Mutating a nanobody against crystal protein ET79

Target, crystal protein ET79 from Pseudomonas: MAARSVDVYFENYLNYSLSLKQDSLKLDHGIWDIYPPQKIVQADSGTPGKGHWKTESDGFATGTEGSCTYAFYDAAADQICYVNVHWDDPYAGSNEYDITTDSVNAKVSYSGGDGDNASVTFKIEPR

Starting nanobody, numbered sequentially along the chain: DVQLQASGGGSVQAGGSLRLSCVASQNIDRYIAMGWYRQVPGSQRERVALIIDLDGIEAGSVEGRFTISRDNAKNSIYLQMNNLKPEDSAVYYCRAIDFESYWGQGTQVTVSS

A model of the two together, with the target as the first chain:
Amino acid sequence: MAARSVDVYFENYLNYSLSLKQDSLKLDHGIWDIYPPQKIVQADSGTPGKGHWKTESDGFATGTEGSCTYAFYDAAADQICYVNVHWDDPYAGSNEYDITTDSVNAKVSYSGGDGDNASVTFKIEPR
Amino acid sequence: DVQLQASGGGSVQAGGSLRLSCVASQNIDRYIAMGWYRQVPGSQRERVALIIDLDGIEAGSVEGRFTISRDNAKNSIYLQMNNLKPEDSAVYYCRAIDFESYWGQGTQVTVSS
Repeated sequence: MAARSVDVYFENYLNYSLSLKQDSLKLDHGIWDIYPPQKIVQADSGTPGKGHWKTESDGFATGTEGSCTYAFYDAAADQICYVNVHWDDPYAGSNEYDITTDSVNAKVSYSGGDGDNASVTFKIEPR
Repeated sequence: DVQLQASGGGSVQAGGSLRLSCVASQNIDRYIAMGWYRQVPGSQRERVALIIDLDGIEAGSVEGRFTISRDNAKNSIYLQMNNLKPEDSAVYYCRAIDFESYWGQGTQVTVSS
């Protein structure tokens, strides 16, 4: 087990699939164990579409930190919308997480993510 | 660079049908959405029909007369236009959306009484 790791779970409650922006994959610290999926499918009858990825520390006395961006097309707003995800499990200090979107019709949140070998769940849902 | 080539426009009498085609220079299953828009001089482009992601079709409504479809093997989308009316006369554009928006040059549709 790596000294630091983050399992990222994503729950998509929208009626739109999320598509990974390939050139957005960034890993400031650590290594990829599981890459983000190309697509996080839309919700089905209240069951969210799910994604999972994982990063971990690479070597001694170091953490893991990364970011990625998904996009969807909001037909009602005629808008290409982005969902930005950031996770940071440092060697020293508290874990930090952030999720943002420019969609006026969606809201985002996260839960969990404590500990050296953390599991965090990000969500996007209709506003 | 993405290129979209729209074709199939022309002149038709009211009540007639036309089928527009749009061929993309890249594999179309990469796009988040593709669609058809139309514009008359002096107005904004109006969405006519839209396909969102691989599993969904969301047709714009022109009184149920227009149907969008796609053929991934030909990198194409189509607009079947039935029971055409003079007010359907416009330049029709195809659009593809990934993380940016791309437009074709358009094809003229003219519907006469």

All structures and binding outcomes here came from computational prediction, and none was measured.

1. I32V shortened the binder's CDR1 residue Ile32, which touched target Ser19, Ala71, Phe72 and Tyr73. I'd call it a predicted loser for binding. Valine only grazed Ser19 and Tyr73, probably too short to fill the site, so the starting sequence remained the working design.

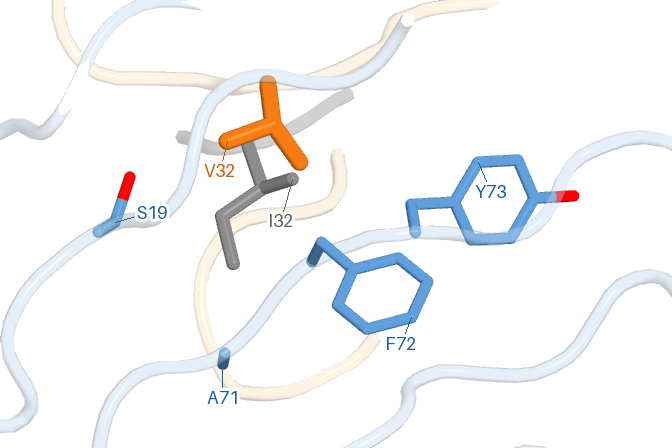
I32V, with the old side chain gray, the new one orange, and target Ser19, Ala71, Phe72 and Tyr73 blue. Throughout, dashed lines are the polar contacts of just the one model drawn; some don't hold up in repeat predictions, and the text doesn't count them.

2. L54D put a charge at a CDR2 position with no consistent target contact. The variant won on predicted affinity and became the working design. Aspartate found no steady partner either. Binder Arg47 gained contact with target Asp78 and binder Ile32 left target Ala71, but neither shift clearly explained the gain.

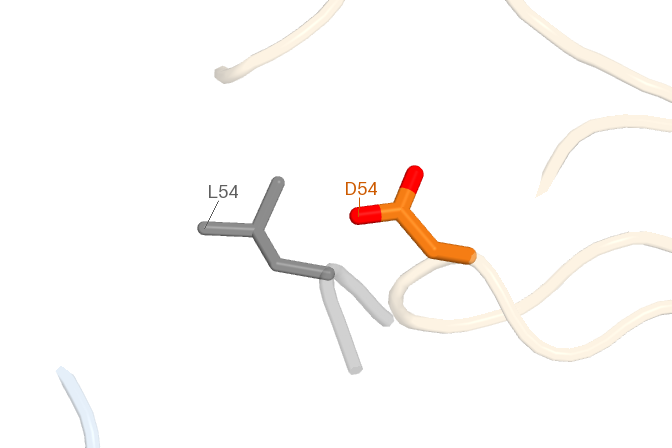
L54D, with the old binder overlaid on the new pose and no target residue nearby.

3. F99K replaced the CDR3 ring that lay against target Leu20, Lys21 and Ala71. The modelled interface became far weaker. No reliable binding pose emerged, suggesting that a flexible, charged lysine could not replace the ring's nonpolar packing.

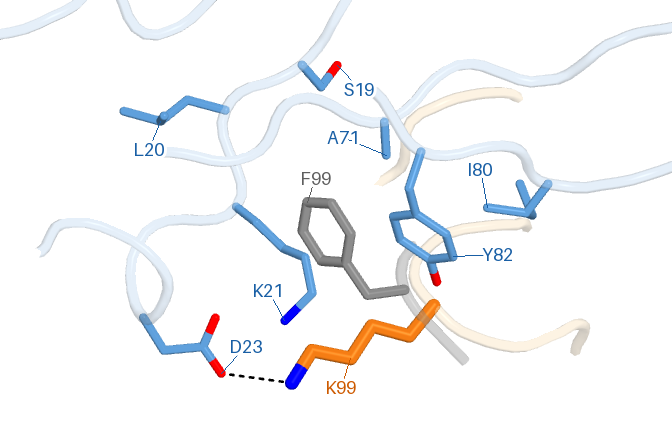
F99K with target residues including Leu20, Lys21, Ala71 and Tyr82.

4. I97V trimmed a CDR3 side chain resting on target Tyr73. I'd call this a predicted winner, and it was carried forward. Valine touched both Tyr73 and target Ile80, although binder Phe99 lost target Leu20. The smaller branched residue may have fitted this hydrophobic patch more comfortably.

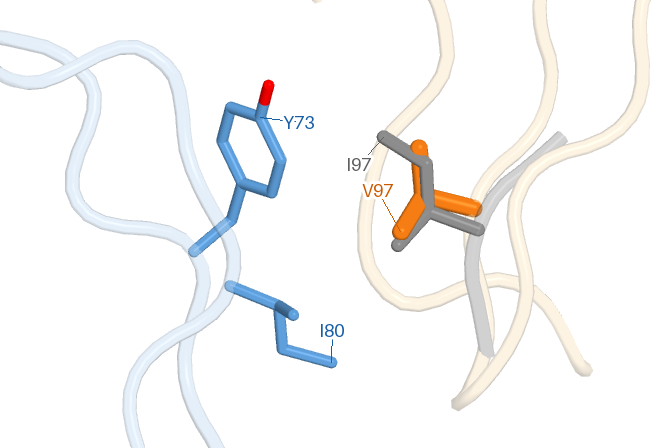
I97V with target Tyr73 and Ile80.

5. R95G removed the CDR3 side chain that hydrogen-bonded to target Tyr73. Against the working design, the variant lost heavily on computed affinity. It could not be placed with confidence. Losing the bond and a positive charge near target Asp78 probably hurt, and glycine may also have loosened the loop.

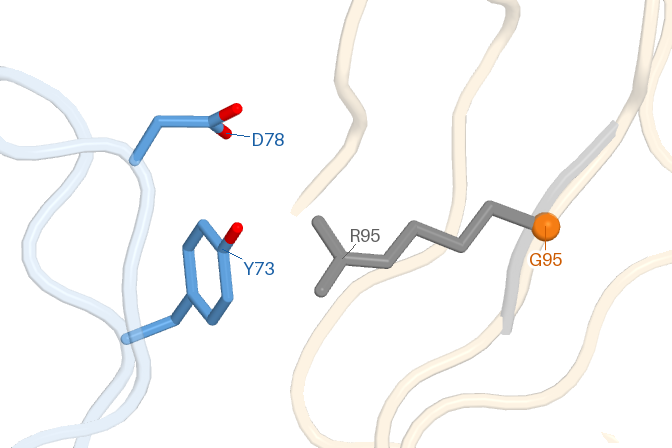
R95G overlaid on the earlier pose, with target Tyr73 and Asp78.

6. I32F and I52V changed a CDR1 residue touching target Ser19, Phe72 and Tyr73 and a CDR2 residue touching target Tyr16 and Tyr73. The predicted interface became weaker. Phenylalanine traded Phe72 and Tyr73 for target Ala71 and Ile80, while valine kept only Tyr16. Either withdrawal from Tyr73 could have contributed.

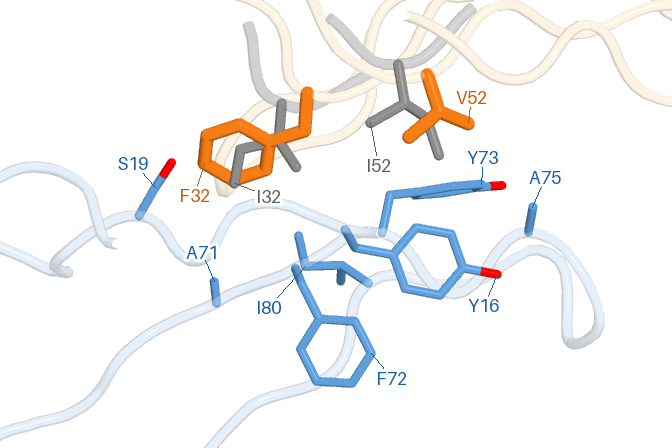
I32F and I52V with target residues including Tyr16, Phe72 and Tyr73.

7. L50M altered the CDR2 leucine spanning target Tyr73 and Ala75. I'd call it a loser for modelled binding. Methionine held only Tyr73, and despite new hydrogen bonds elsewhere, binder Ile32 lost target Phe72. Leucine's branched shape seemed the better fit.

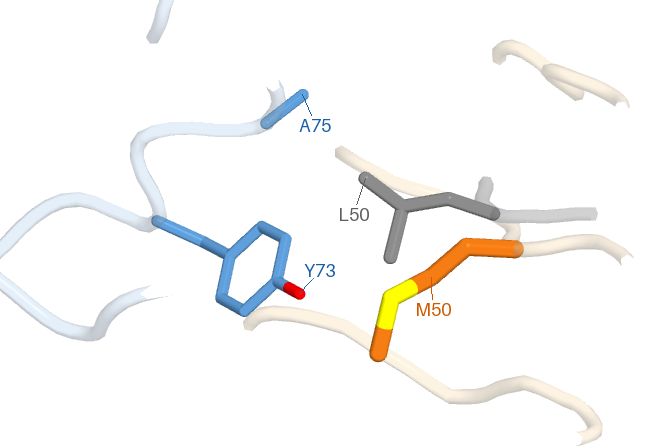
L50M with target Tyr73 and Ala75.

8. A33Y enlarged the CDR1 alanine that sat against target Tyr73. The variant lost to the working design by a wide margin in predicted affinity. The new ring still met Tyr73, but binder Ile32 lost target Ser19 and Phe72, and framework Tyr37 lost its hydrogen bond to target Asp78. The bulk probably displaced its neighbours.

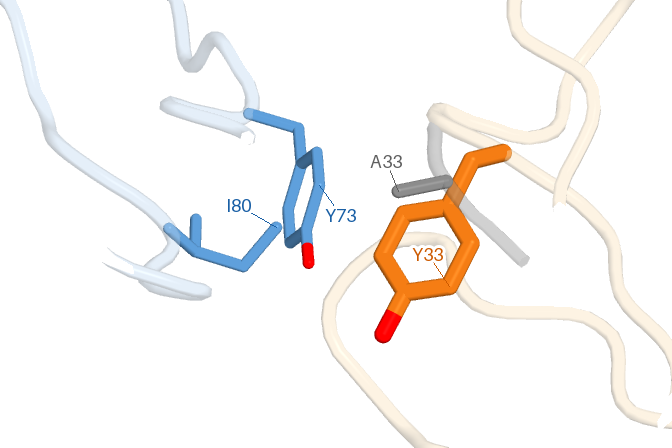
A33Y with target Tyr73 and Ile80.

9. I52P and D53F changed adjacent CDR2 residues: the isoleucine touched target Tyr16 and Tyr73, while the aspartate hydrogen-bonded to target Ser17 and formed a salt bridge with target Lys39. The computed interface became much weaker. Neither replacement held a contact, and binder Arg95 and Val97 let go of Tyr73. Proline may have distorted the loop, though its effect was not isolated.

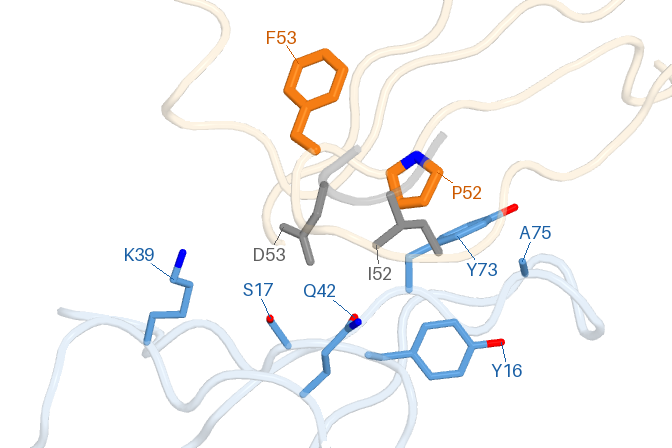
I52P and D53F with target residues including Tyr16, Ser17, Lys39 and Tyr73.

10. I32V and D53K shortened the residue on target Ser19, Phe72 and Tyr73 and reversed the charge facing target Ser17 and Lys39. I'd call the pair a predicted loser. Valine touched target Tyr73 and Ile80, and lysine found no lasting partner, although binder Asp54 and Asp55 picked up contacts. Since I32V had already lost alone, charge repulsion was not necessarily the cause.

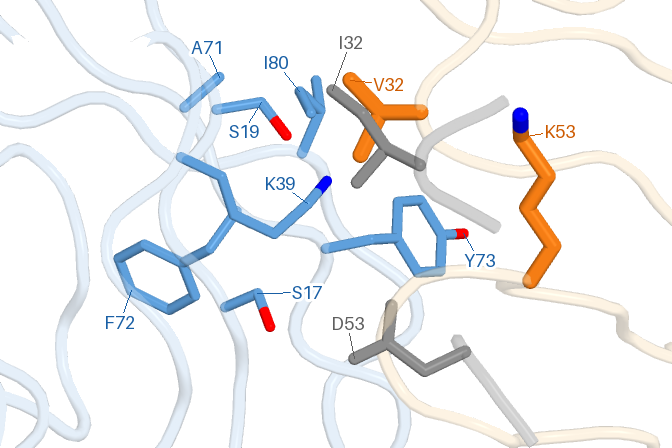
I32V and D53K with target residues including Ser17, Lys39, Phe72 and Tyr73.

11. D53N neutralized the aspartate that bonded to target Ser17 and Lys39. The variant roughly tied on predicted affinity and was not adopted. Asparagine merely brushed Ser17, which suggested that the hydrogen bond and salt bridge had been worth little.

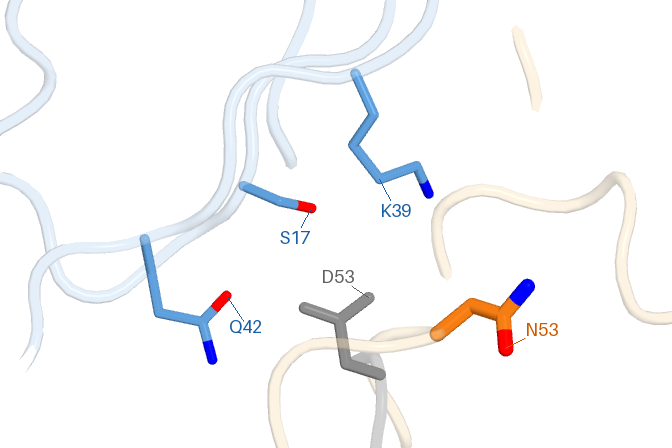
D53N with target Ser17, Lys39 and Gln42.

12. I32F, now alone, replaced the isoleucine touching target Ser19, Phe72 and Tyr73. The modelled interface weakened. The ring again met target Ser19, Ala71 and Ile80, apparently a poor exchange for the two aromatic partners.

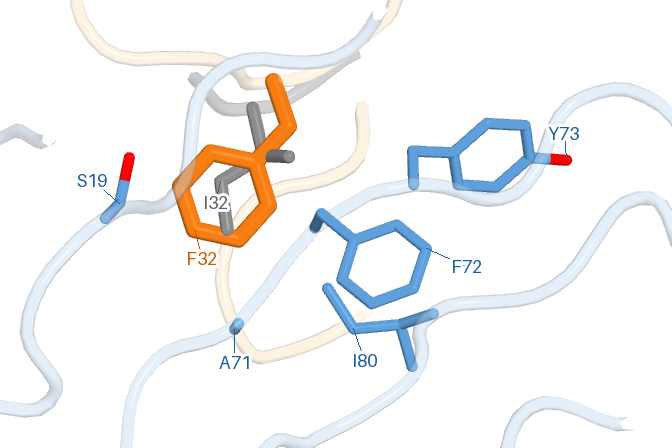
I32F with target Ser19, Ala71, Phe72, Tyr73 and Ile80.

13. L50W and D53W put large rings in place of the leucine on target Tyr73 and Ala75 and the aspartate on target Ser17 and Lys39. I'd call the combination a loser for computed binding. Binder Trp50 kept only Ala75, Trp53 had no stable contact, and Arg95 and Val97 lost target Tyr73. Crowding was plausible, but neither mutation was tested alone.

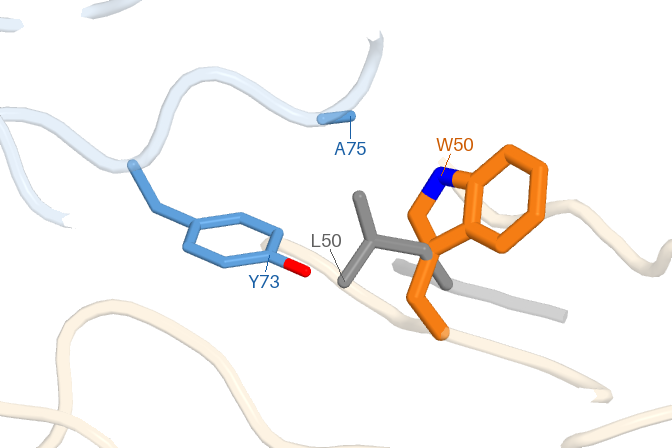
L50W with target Tyr73 and Ala75.

14. I32W enlarged the residue on target Ser19, Phe72 and Tyr73, while E100N neutralized a CDR3 glutamate with no regular contact. The variant won on predicted affinity and became the working design. Tryptophan kept all three partners, added target Ala71 and hydrogen-bonded to Ser19, whereas asparagine only skimmed target Ile80. Binder Phe99 gained target Ser19 and Leu20, and binder Arg47 bonded to Tyr73. The contacts pointed toward tryptophan, but the credit belonged to the pair.

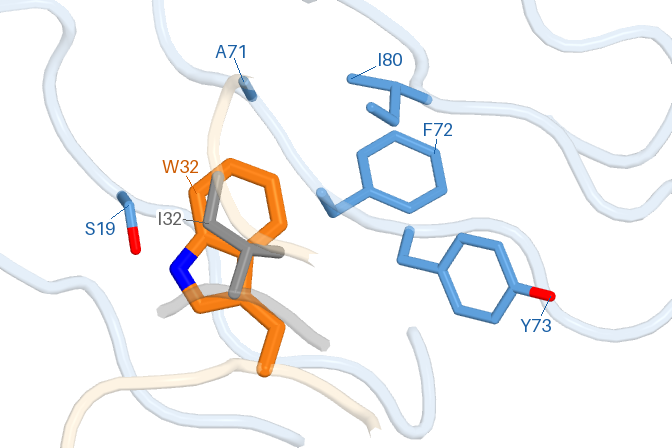
I32W with target Ser19, Ala71, Phe72, Tyr73 and Ile80.

15. A33E put an acid in place of the alanine against target Tyr73. The predicted interface became far weaker, with no trustworthy pose. As with tyrosine, there was probably too little room, and nearby target Asp78 may have repelled the charge.

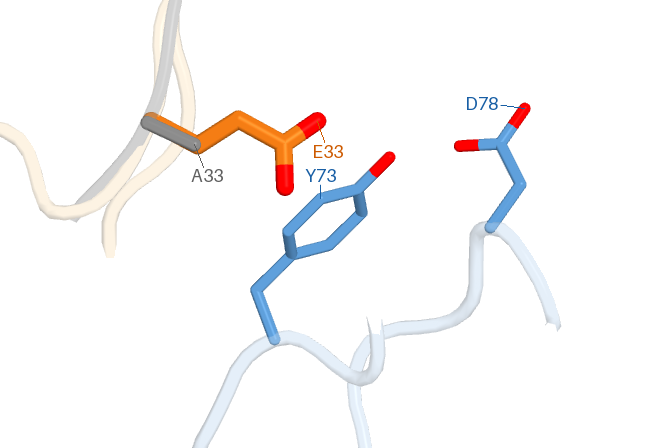
A33E overlaid on the earlier pose, with target Tyr73 and Asp78.

16. V97E and F99I changed the CDR3 valine on target Tyr73 and Ile80 and the ring on target Ser19, Leu20, Lys21 and Ala71. I'd call this a heavy loser for predicted binding. No dependable pose was found. Burying a charge, removing the ring or both could have been responsible.

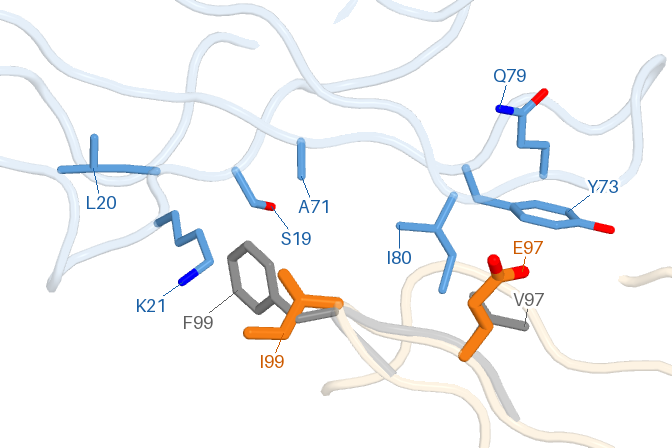
V97E and F99I overlaid on the earlier pose, with target residues including Leu20, Ala71, Tyr73 and Ile80.

17. W32F shrank the ring that hydrogen-bonded to target Ser19 and covered target Ala71, Phe72 and Tyr73. Against the working design, the variant lost badly on modelled affinity. Phenylalanine once more touched target Ser19, Ala71 and Ile80, without the hydrogen bond. This single change supported a specific role for tryptophan's broader ring and its NH donor.

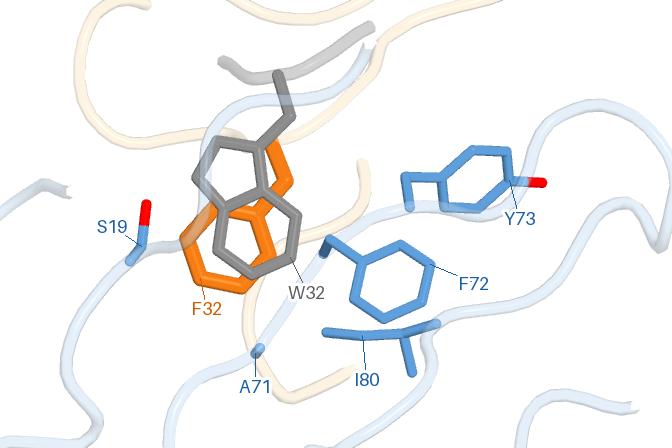
W32F with target Ser19, Ala71, Phe72, Tyr73 and Ile80.

18. L50M and D98S changed the leucine on target Tyr73 and Ala75 and a CDR3 aspartate that grazed target Ile80. The computed interface became weaker. Serine stayed just as peripheral, while methionine again lost Ala75, the likelier cause given its earlier result alone.

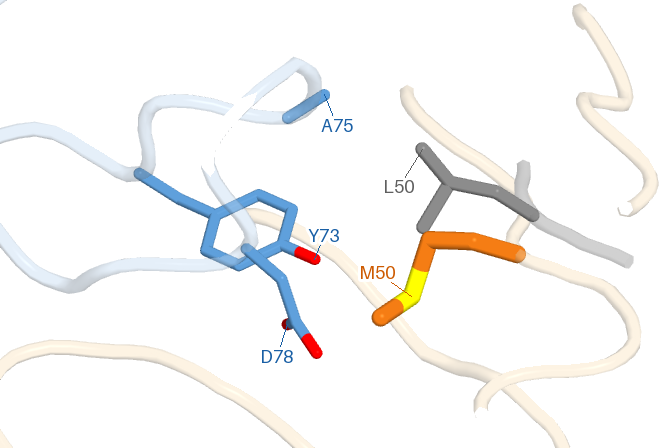
L50M with target Tyr73, Ala75 and Asp78.

The best design carried I32W, L54D, I97V and E100N and was predicted to bind far better than the start, with a confidently modelled interface: DVQLQASGGGSVQAGGSLRLSCVASQNIDRYWAMGWYRQVPGSQRERVALIIDDDGIEAGSVEGRFTISRDNAKNSIYLQMNNLKPEDSAVYYCRAVDFNSYWGQGTQVTVSS

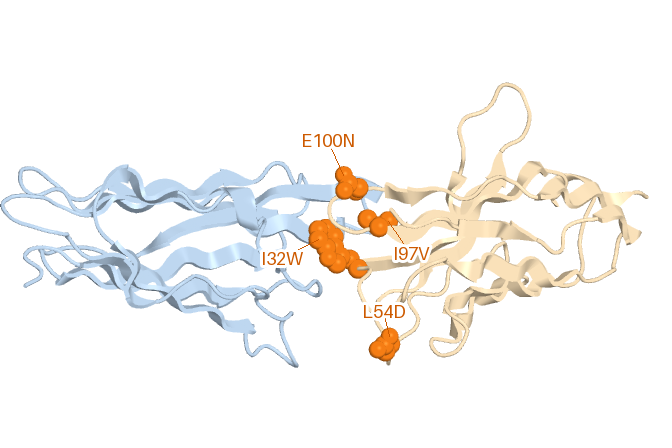
The final complex, with the target pale blue, the binder pale orange and the mutated side chains as orange spheres.

The predictions favored a binder that surrounded target Tyr73 with closely fitted nonpolar side chains: a small Ala33, a branched Leu50 that also reached target Ala75, and a compact Val97 that also reached target Ile80. They preferred tryptophan at binder position 32, spanning target Ser19 and Ala71 through Tyr73, and an aromatic Phe99 over target Ser19 through Lys21 and Ala71.

Polar contacts completed the modelled interface. Binder Arg95 formed a salt bridge and Tyr37 a hydrogen bond with target Asp78, while binder Arg47 bonded to target Tyr73 and the Ala75 backbone; of these three, only Arg95 was tested. The charge on binder Asp53 appeared dispensable. On the binder, the predictions disfavored valine or phenylalanine at 32, bulk or acid at 33, methionine at 50, glycine at 95 and lysine at 99. Tryptophan at 50, proline at 52 and glutamate at 97 also looked unfavorable, though each appeared only in a pair.